Client: What chemical problem does this site on a Neisseria glycosyl transferase pose for an antibody Fv?

Consultant: It mixes acidic, basic and nonpolar side chains. Covering a charge strips away its water, a cost the binder must repay with suitable partners. All structures and binding effects here are computed, not measured.

Client: The target sequence is: MNRFKYIFSLLLASTIMLLLNGCGRSETYRGTWKAMDTNNVPMEIVFEEKQFTLSDLQKNTKKTYRYSQNTIQYENGKHRYGIQVENGANFSIAFPFQNDEECAMLIAPDNTVVMTLDRTKHLPLKDFWQLNR

The starting Fv is: VH: EVQLQESGPSLVKPSQTLSLTCSVTGDSVSSRSWSWIRKFPGNKLEYMGYIRSSGRTYYHPSLKSRISITRDTSKNQYYLQLNSVTTEDTATYYCASSTLDVWGAGTTVTVSS VL: DIVLTQSPATLSVTPGDSVSLSCRASQSVTVLLHWYQQKSHESPRLLIKYTSMLLSGIPSRFSGSGSGTDFTLSINSVETEDFGMYFCQQDLELPWTFGGGTKLEIK

This is the structural model for those sequences.
Amino acid sequence: MNRFKYIFSLLLASTIMLLLNGCGRSETYRGTWKAMDTNNVPMEIVFEEKQFTLSDLQKNTKKTYRYSQNTIQYENGKHRYGIQVENGANFSIAFPFQNDEECAMLIAPDNTVVMTLDRTKHLPLKDFWQLNR
Amino acid sequence: EVQLQESGPSLVKPSQTLSLTCSVTGDSVSSRSWSWIRKFPGNKLEYMGYIRSSGRTYYHPSLKSRISITRDTSKNQYYLQLNSVTTEDTATYYCASSTLDVWGAGTTVTVSS
Amino acid sequence: DIVLTQSPATLSVTPGDSVSLSCRASQSVTVLLHWYQQKSHESPRLLIKYTSMLLSGIPSRFSGSGSGTDFTLSINSVETEDFGMYFCQQDLELPWTFGGGTKLEIK
């Protein structure tokens, strides 16, 4: 049986010293996201300025994490934001479609997509890449 | 605080086009997805479709040949157009955020000769 | 399309009674099932999202349970302001669909 990939376990990584830089406050990814992990478990993420809340909608559990934004990348109308979870790993929030801020991906440090983010609907990863066709 | 208000005719003749406006305050019409829903006599609710911030639309398959959802960023409004109406299109029409947690007050449209 | 069937169509009760409203889906919607209240001359009001999560400001006498295909909205000790229509709604698959509604009315 394949092990489930648990976002919560990635968010519990070892303590990391917080180093903030001048890139630390983007509004693009703030607010509420309908999310789905790679096992099609529906999630919800709410990003605030200095914390986010991740909800597992099947288990009806939620946890709040403090974070800071540490990098911004722009490439041809696409955005990628590096975020450091306090006492945890460094993730990326990627907006892979040109000039589209309504859908995104949460990316783990090993460059695997760990969940899809959409403002409107819960999207399986297999359907994510068909949005802009 | 986001607020939505529908406007348009209360009476439309069969075969005409129903045109409704949703005025959005407290947010930009281009910043998120907005929906149209209708409630028929007898309390049946039907999700009609949405327009996303990118401008992409979704339409209920039964309406796809005659529905259009558009927007005007300068007026902060989005619109429903339903062509070739029949008496079966008599309903209360609601605009809403596509998360369906913010709704307009609704506007009742009667299709009758 | 996912069909949501609500029962009963009408539920007549006295204030203080406890009631359960049923919503059955034609296929699994996981926990992506939401409950709305609509009183006369008002727009729908979201009460419960994701089966069991009460929205802020909703009285604790409301609760939701279920998963997959069978869902229940419960009202413990109905109050006079609770009378009206109740709808379930799924957003797992487009078209998003609503149940036919249950009218909660005074006996």

How does it sit?

Consultant: I number each chain sequentially, marking heavy-chain residues HC and light-chain residues LC; unmarked residues are the target's. HC Arg52 forms salt bridges with Glu102 and Asp118, and LC Asp91 forms one with Lys34. HC Ser33, HC Tyr50 and LC Trp96 surround Thr120.

Client: Would LC Ser52 to Leu make a stronger or weaker candidate?

Consultant: Neither; predicted binding seems equivalent. This CDR-L2 serine grazes Asn60, while leucine packs against it, and HC Ser33 gains a hydrogen bond to Thr120. Nonpolar contact with a polar amide probably offers little. The starting design stays.

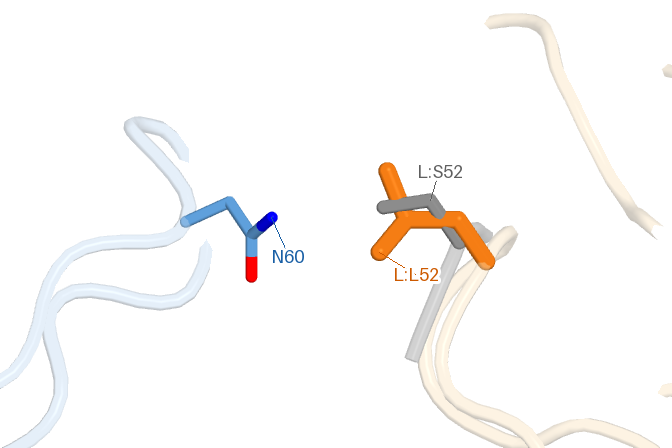
LC Ser52 to Leu beside Asn60, with the old side chain gray, the new one orange and target residues blue. Here and below, any dashes link polar atoms that lie close in one sampled model; a bond that most other predictions lack is treated as absent in the text.

Client: If the starting design acquires HC Ser98 to Gln, which way does binding move?

Consultant: Downward, the predictions suggest. Serine in CDR-H3 only brushes Thr120; the longer glutamine lies against Lys121, and the pose shifts. HC Arg56 gains a salt bridge to Asp100, so new contacts alone evidently do not ensure a better fit. Serine stays.

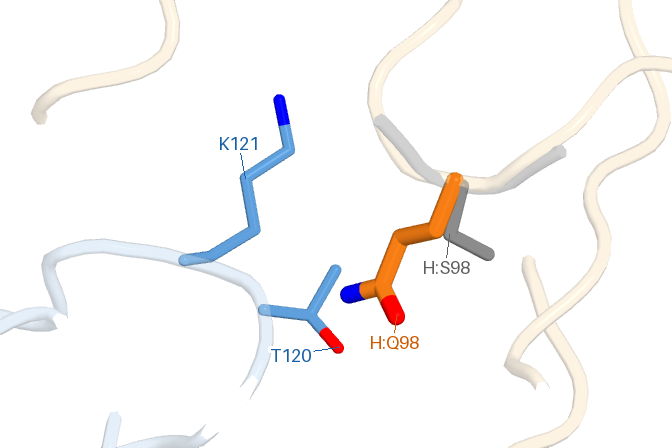
HC Ser98 to Gln near Thr120 and Lys121, with the old binder laid onto the new pose.

Client: What would you anticipate from HC Ser33 to Arg with LC Tyr50 to Arg?

Consultant: A large predicted decline. HC Arg33, in CDR-H1, trades packing on Thr120 for salt bridges to Glu102 and Asp118. In CDR-L2, LC Tyr50 hydrogen-bonds to Lys34 and His122 and packs against Leu57 and His122; arginine instead brings positive charge near Lys34. The binder shifts and LC Asp91 loses its bridge. Repulsion may contribute, but this discarded pair cannot apportion blame.

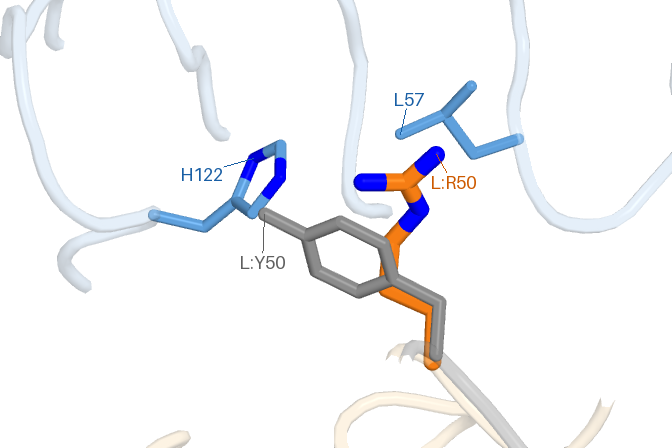
LC Tyr50 to Arg near Leu57 and His122, with the old binder laid onto the new pose.

Client: How does LC Thr30 to Val change affinity?

Consultant: It is predicted to lower it sharply. Threonine in CDR-L1 makes glancing contact with Pro42, whereas valine settles on Met43 in a shifted pose. HC Arg52 loses its bridge to Glu102, and LC Val31 leaves Leu57. Replacing a hydroxyl with a methyl may favor a nonpolar patch at the expense of other contacts, so threonine stays.

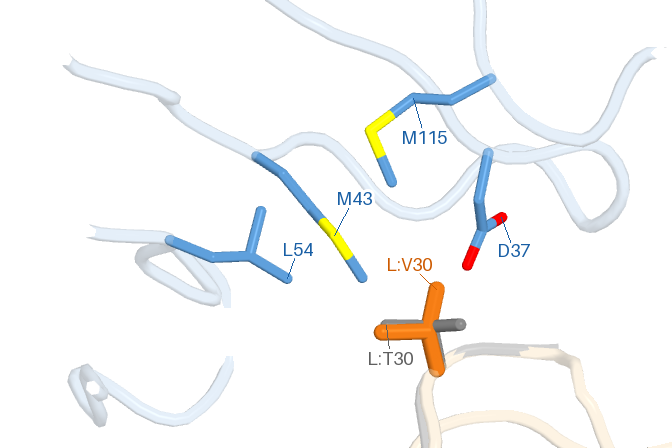
LC Thr30 to Val with Asp37, Met43, Leu54 and Met115, the old binder laid onto the new pose.

Client: Is HC Ser33 to Arg alone expected to keep, gain or lose binding?

Consultant: It is expected to lose a great deal. Serine fits against Thr120, but arginine yields no reliable pose, so I cannot describe its contacts. Crowding is plausible. This mutation is damaging even without the light-chain change, and is dropped.

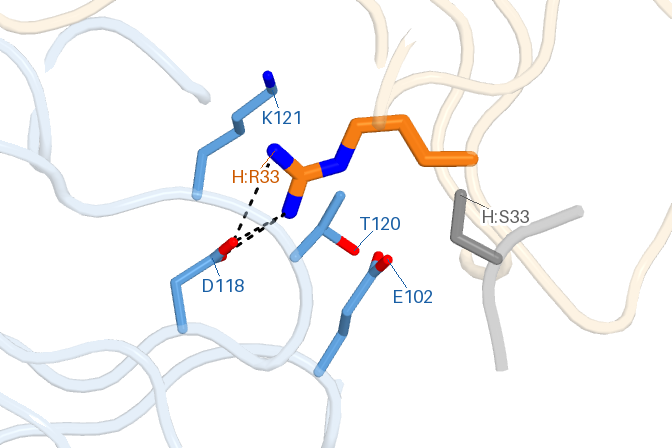
HC Ser33 to Arg near Glu102, Asp118, Thr120 and Lys121.

Client: Would HC Tyr50 to Asn with HC Ser54 to Arg be stronger or weaker?

Consultant: Much weaker, by prediction. Both lie in CDR-H2. HC Arg54 packs on Asn99 and pairs with Asp100, which serine only skims, but HC Asn50 nearly gives up tyrosine's contact with Thr120. Lost nonpolar bulk might outweigh the new bridge, though neither mutation is isolated. Neither is kept.

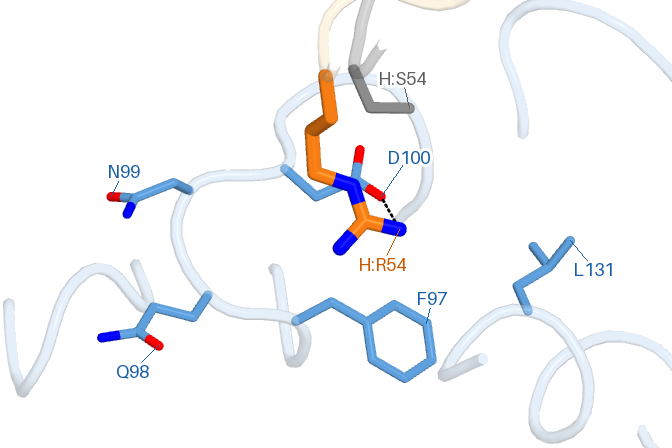
HC Ser54 to Arg near Phe97, Gln98, Asn99, Asp100 and Leu131.

Client: Suppose the design acquires LC Asp91 to Gly. Where does binding go?

Consultant: Most likely down, in the model. This CDR-L3 position loses its salt bridge to Lys34, and the Fv adopts a different pose, with glycine just brushing Ala89. The carboxylate may help orient the binder, and glycine could also loosen the loop. Aspartate stays.

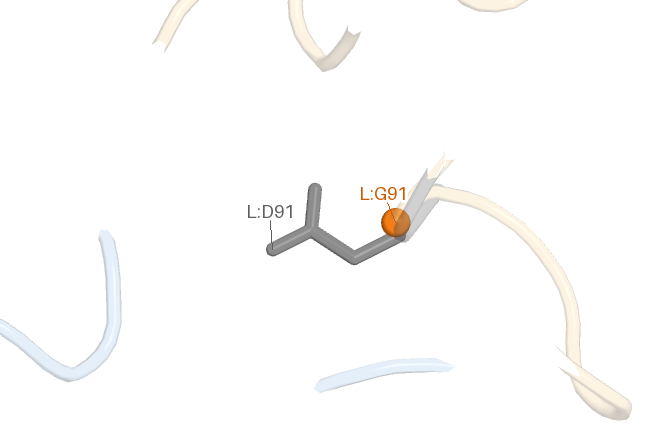
LC Asp91 to Gly, with the old binder laid onto the new pose and no target residue close enough to draw.

Client: What do you anticipate for HC Ser33 to His?

Consultant: A steep predicted decline. Histidine keeps contact with Thr120 and adds a hydrogen bond to Glu102, but the pose shifts. HC Tyr50 leaves Thr120, LC Val31 leaves Leu57, and LC Asp91 parts from Lys34. Since arginine also fares badly, I infer that this position needs a small residue. Serine stays.

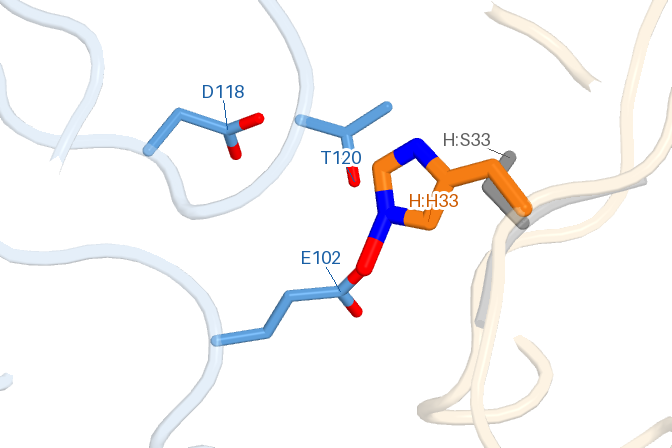
HC Ser33 to His near Glu102, Asp118 and Thr120, with the old binder laid onto the new pose.

Client: How does HC Ser98 to Lys with LC Asp91 to Pro affect affinity?

Consultant: Predicted affinity falls greatly, and no trustworthy pose emerges. Proline removes the charge that pairs with Lys34 and constrains the backbone, while lysine puts a long cation where serine skims Thr120. Either could be responsible. The starting design remains the best design so far.

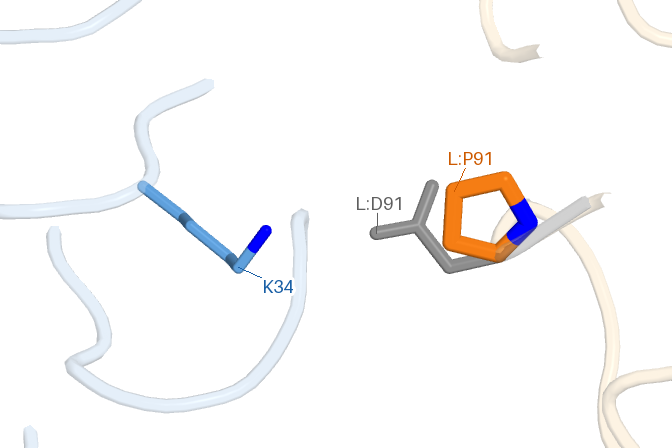
LC Asp91 to Pro near Lys34, with the variant laid onto the earlier design's pose.

Client: Should HC Thr99 to Asp keep, gain or lose binding?

Consultant: It is predicted to gain. Threonine in CDR-H3 lightly touches Lys34 and Arg119; aspartate is similarly tentative with Thr120 and Lys121. It forms no salt bridge, though negative charge may suit these basic surroundings. As the pose shifts, HC Ser33 hydrogen-bonds to Glu102, HC Arg52 hydrogen-bonds to Asn132, and HC Arg56 pairs with Asp100. HC Tyr50 and LC Trp96 leave Thr120, and LC Asp91 leaves Lys34, so those contacts appear dispensable. This becomes the best design so far.

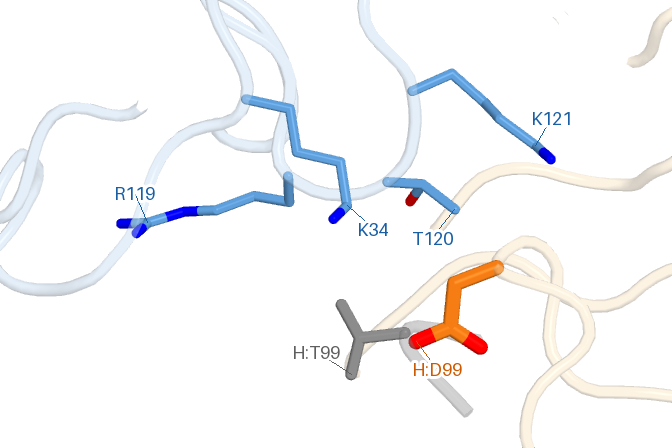
HC Thr99 to Asp near Lys34, Arg119, Thr120 and Lys121.

Client: On that design, would HC Ser53 to Arg with LC Thr30 to Asn be stronger or weaker?

Consultant: Stronger, the prediction says. HC Arg53, in CDR-H2, keeps the backbone hydrogen bond to Glu102 and replaces serine's side-chain bond with packing. LC Asn30 turns faint contacts into packing on Pro42 and Gln58, and its amide hydrogen-bonds to Gln58. LC Glu93 also reaches Lys126. Both mutations look chemically suitable, but neither can take sole credit. Both carry forward.

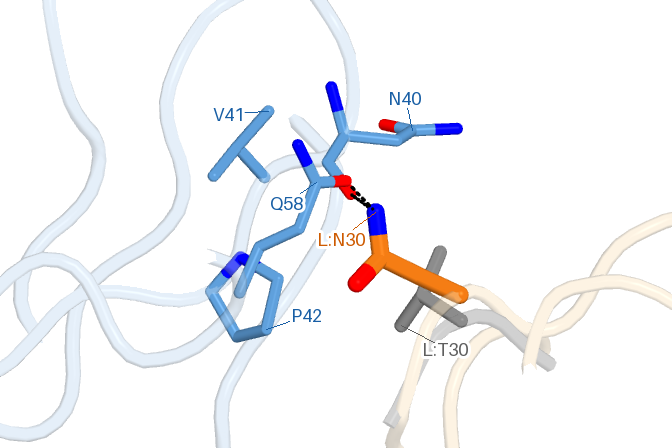
LC Thr30 to Asn near Asn40, Val41, Pro42 and Gln58.

Client: If the best design so far acquires HC Tyr50 to Leu, which way does binding move?

Consultant: Upward, as modelled. Tyrosine now rests on Leu131, and leucine keeps that contact while HC Arg56 gains packing against Asn132. A compact hydrophobic residue may fit this neighbor better, although the contacts differ too little to settle why. Leucine is kept.

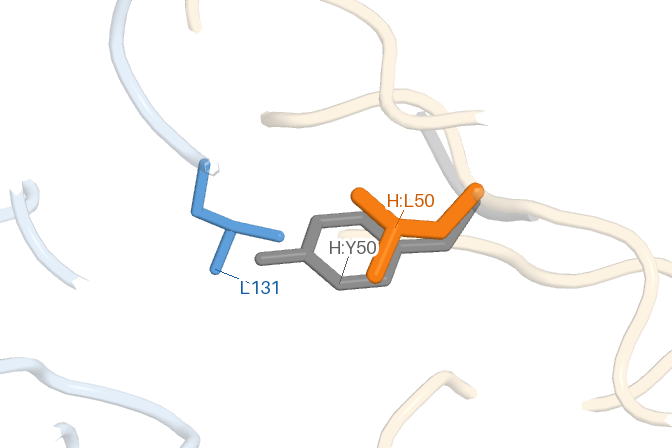
HC Tyr50 to Leu beside Leu131.

Client: What would you anticipate from HC Asp99 to Gln?

Consultant: A large decline in predicted binding. Neutral glutamine grazes Lys34 and Arg119, as threonine does, rather than Thr120 and Lys121. HC Arg52 loses its bond to Asn132, HC Tyr58 leaves Leu131, and LC Asn30 loses packing on Gln58. Aspartate outperforms both neutral residues, suggesting that its charge matters despite little direct contact. It stays.

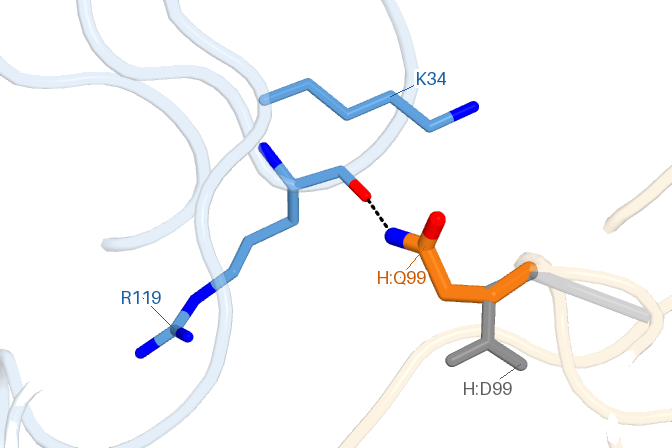
HC Asp99 to Gln near Lys34 and Arg119, with the old binder laid onto the new pose.

Client: How does HC Arg56 to Lys change affinity?

Consultant: It probably lowers it, going by the model. In CDR-H2, lysine preserves the Asp100 bridge and the contacts with Asn132, including a hydrogen bond to its backbone, but loses packing on Phe97. Arginine's flat guanidinium group presumably suits that ring better, so it stays.

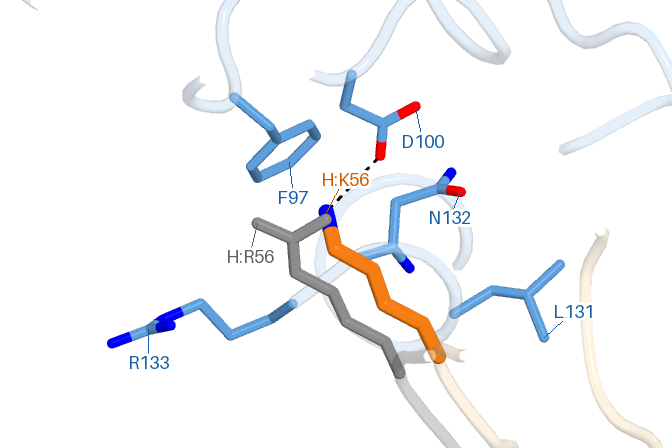
HC Arg56 to Lys near Phe97, Asp100, Leu131, Asn132 and Arg133.

Client: Is HC Arg52 to Gly with HC Ser54 to Val expected to keep, gain or lose binding?

Consultant: It is expected to lose heavily. Glycine makes no lasting contact, surrendering bridges to Glu102 and Asp118, packing on Leu131 and the bond to Asn132. Valine packs on Asp100, but serine's backbone bond to Glu102 disappears. Removing arginine is the likelier cause, though it is not isolated. Both mutations are rejected.

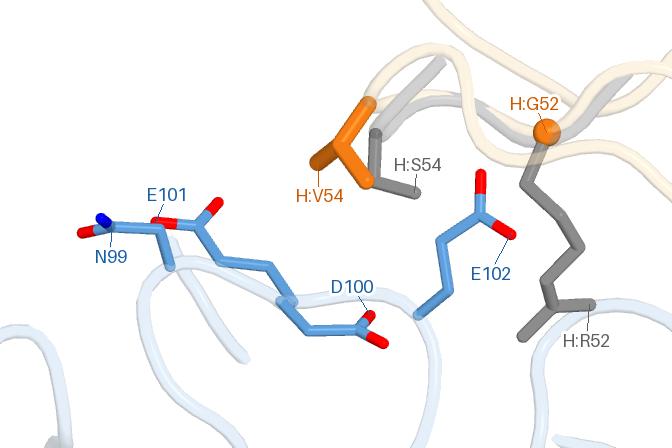
HC Arg52 to Gly and HC Ser54 to Val near Asn99, Asp100, Glu101 and Glu102, with the old binder laid onto the new pose.

Client: Which design is best overall?

Consultant: The one combining HC Tyr50 to Leu, HC Ser53 to Arg, HC Thr99 to Asp and LC Thr30 to Asn. Its predicted binding is far better than the starting design's, with a confidently modelled interface.

Its sequence is: VH: EVQLQESGPSLVKPSQTLSLTCSVTGDSVSSRSWSWIRKFPGNKLEYMGLIRRSGRTYYHPSLKSRISITRDTSKNQYYLQLNSVTTEDTATYYCASSDLDVWGAGTTVTVSS VL: DIVLTQSPATLSVTPGDSVSLSCRASQSVNVLLHWYQQKSHESPRLLIKYTSMLLSGIPSRFSGSGSGTDFTLSINSVETEDFGMYFCQQDLELPWTFGGGTKLEIK

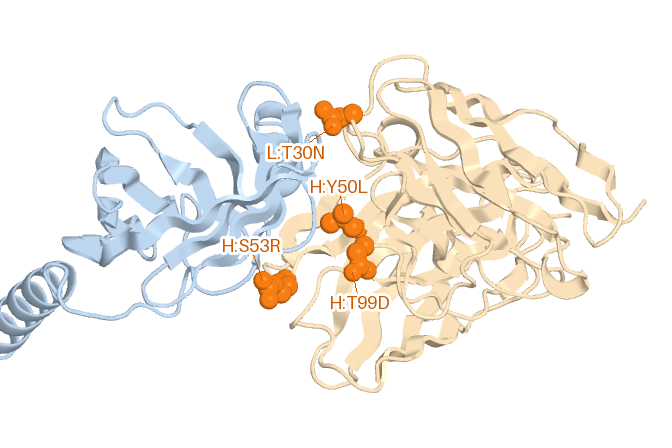
The whole final complex, with the target pale blue, the binder pale orange and side chains that differ from the start as orange spheres.

Client: So what does this target want from a binder?

Consultant: The predictions favor arginines facing its acidic patch: HC Arg52 with Glu102 and Asp118, HC Arg56 with Asp100 and Phe97, and HC Arg53 with Glu102, despite nearby Arg119. They favor acids near its basic residues: HC Asp99 in the vicinity of Lys121, LC Asp91 now paired with that lysine, and LC Glu93 with Lys126.

Leu131 takes hydrophobic cover from HC Leu50, HC Tyr58 and LC Trp96. LC Tyr50 supplies a ring and hydroxyl for His122 and Lys34, and LC Asn30 an amide for Gln58. The predictions argue against enlarging HC Ser33 or HC Ser98, putting valine at LC position 30, or removing the acids at HC position 99 and LC position 91.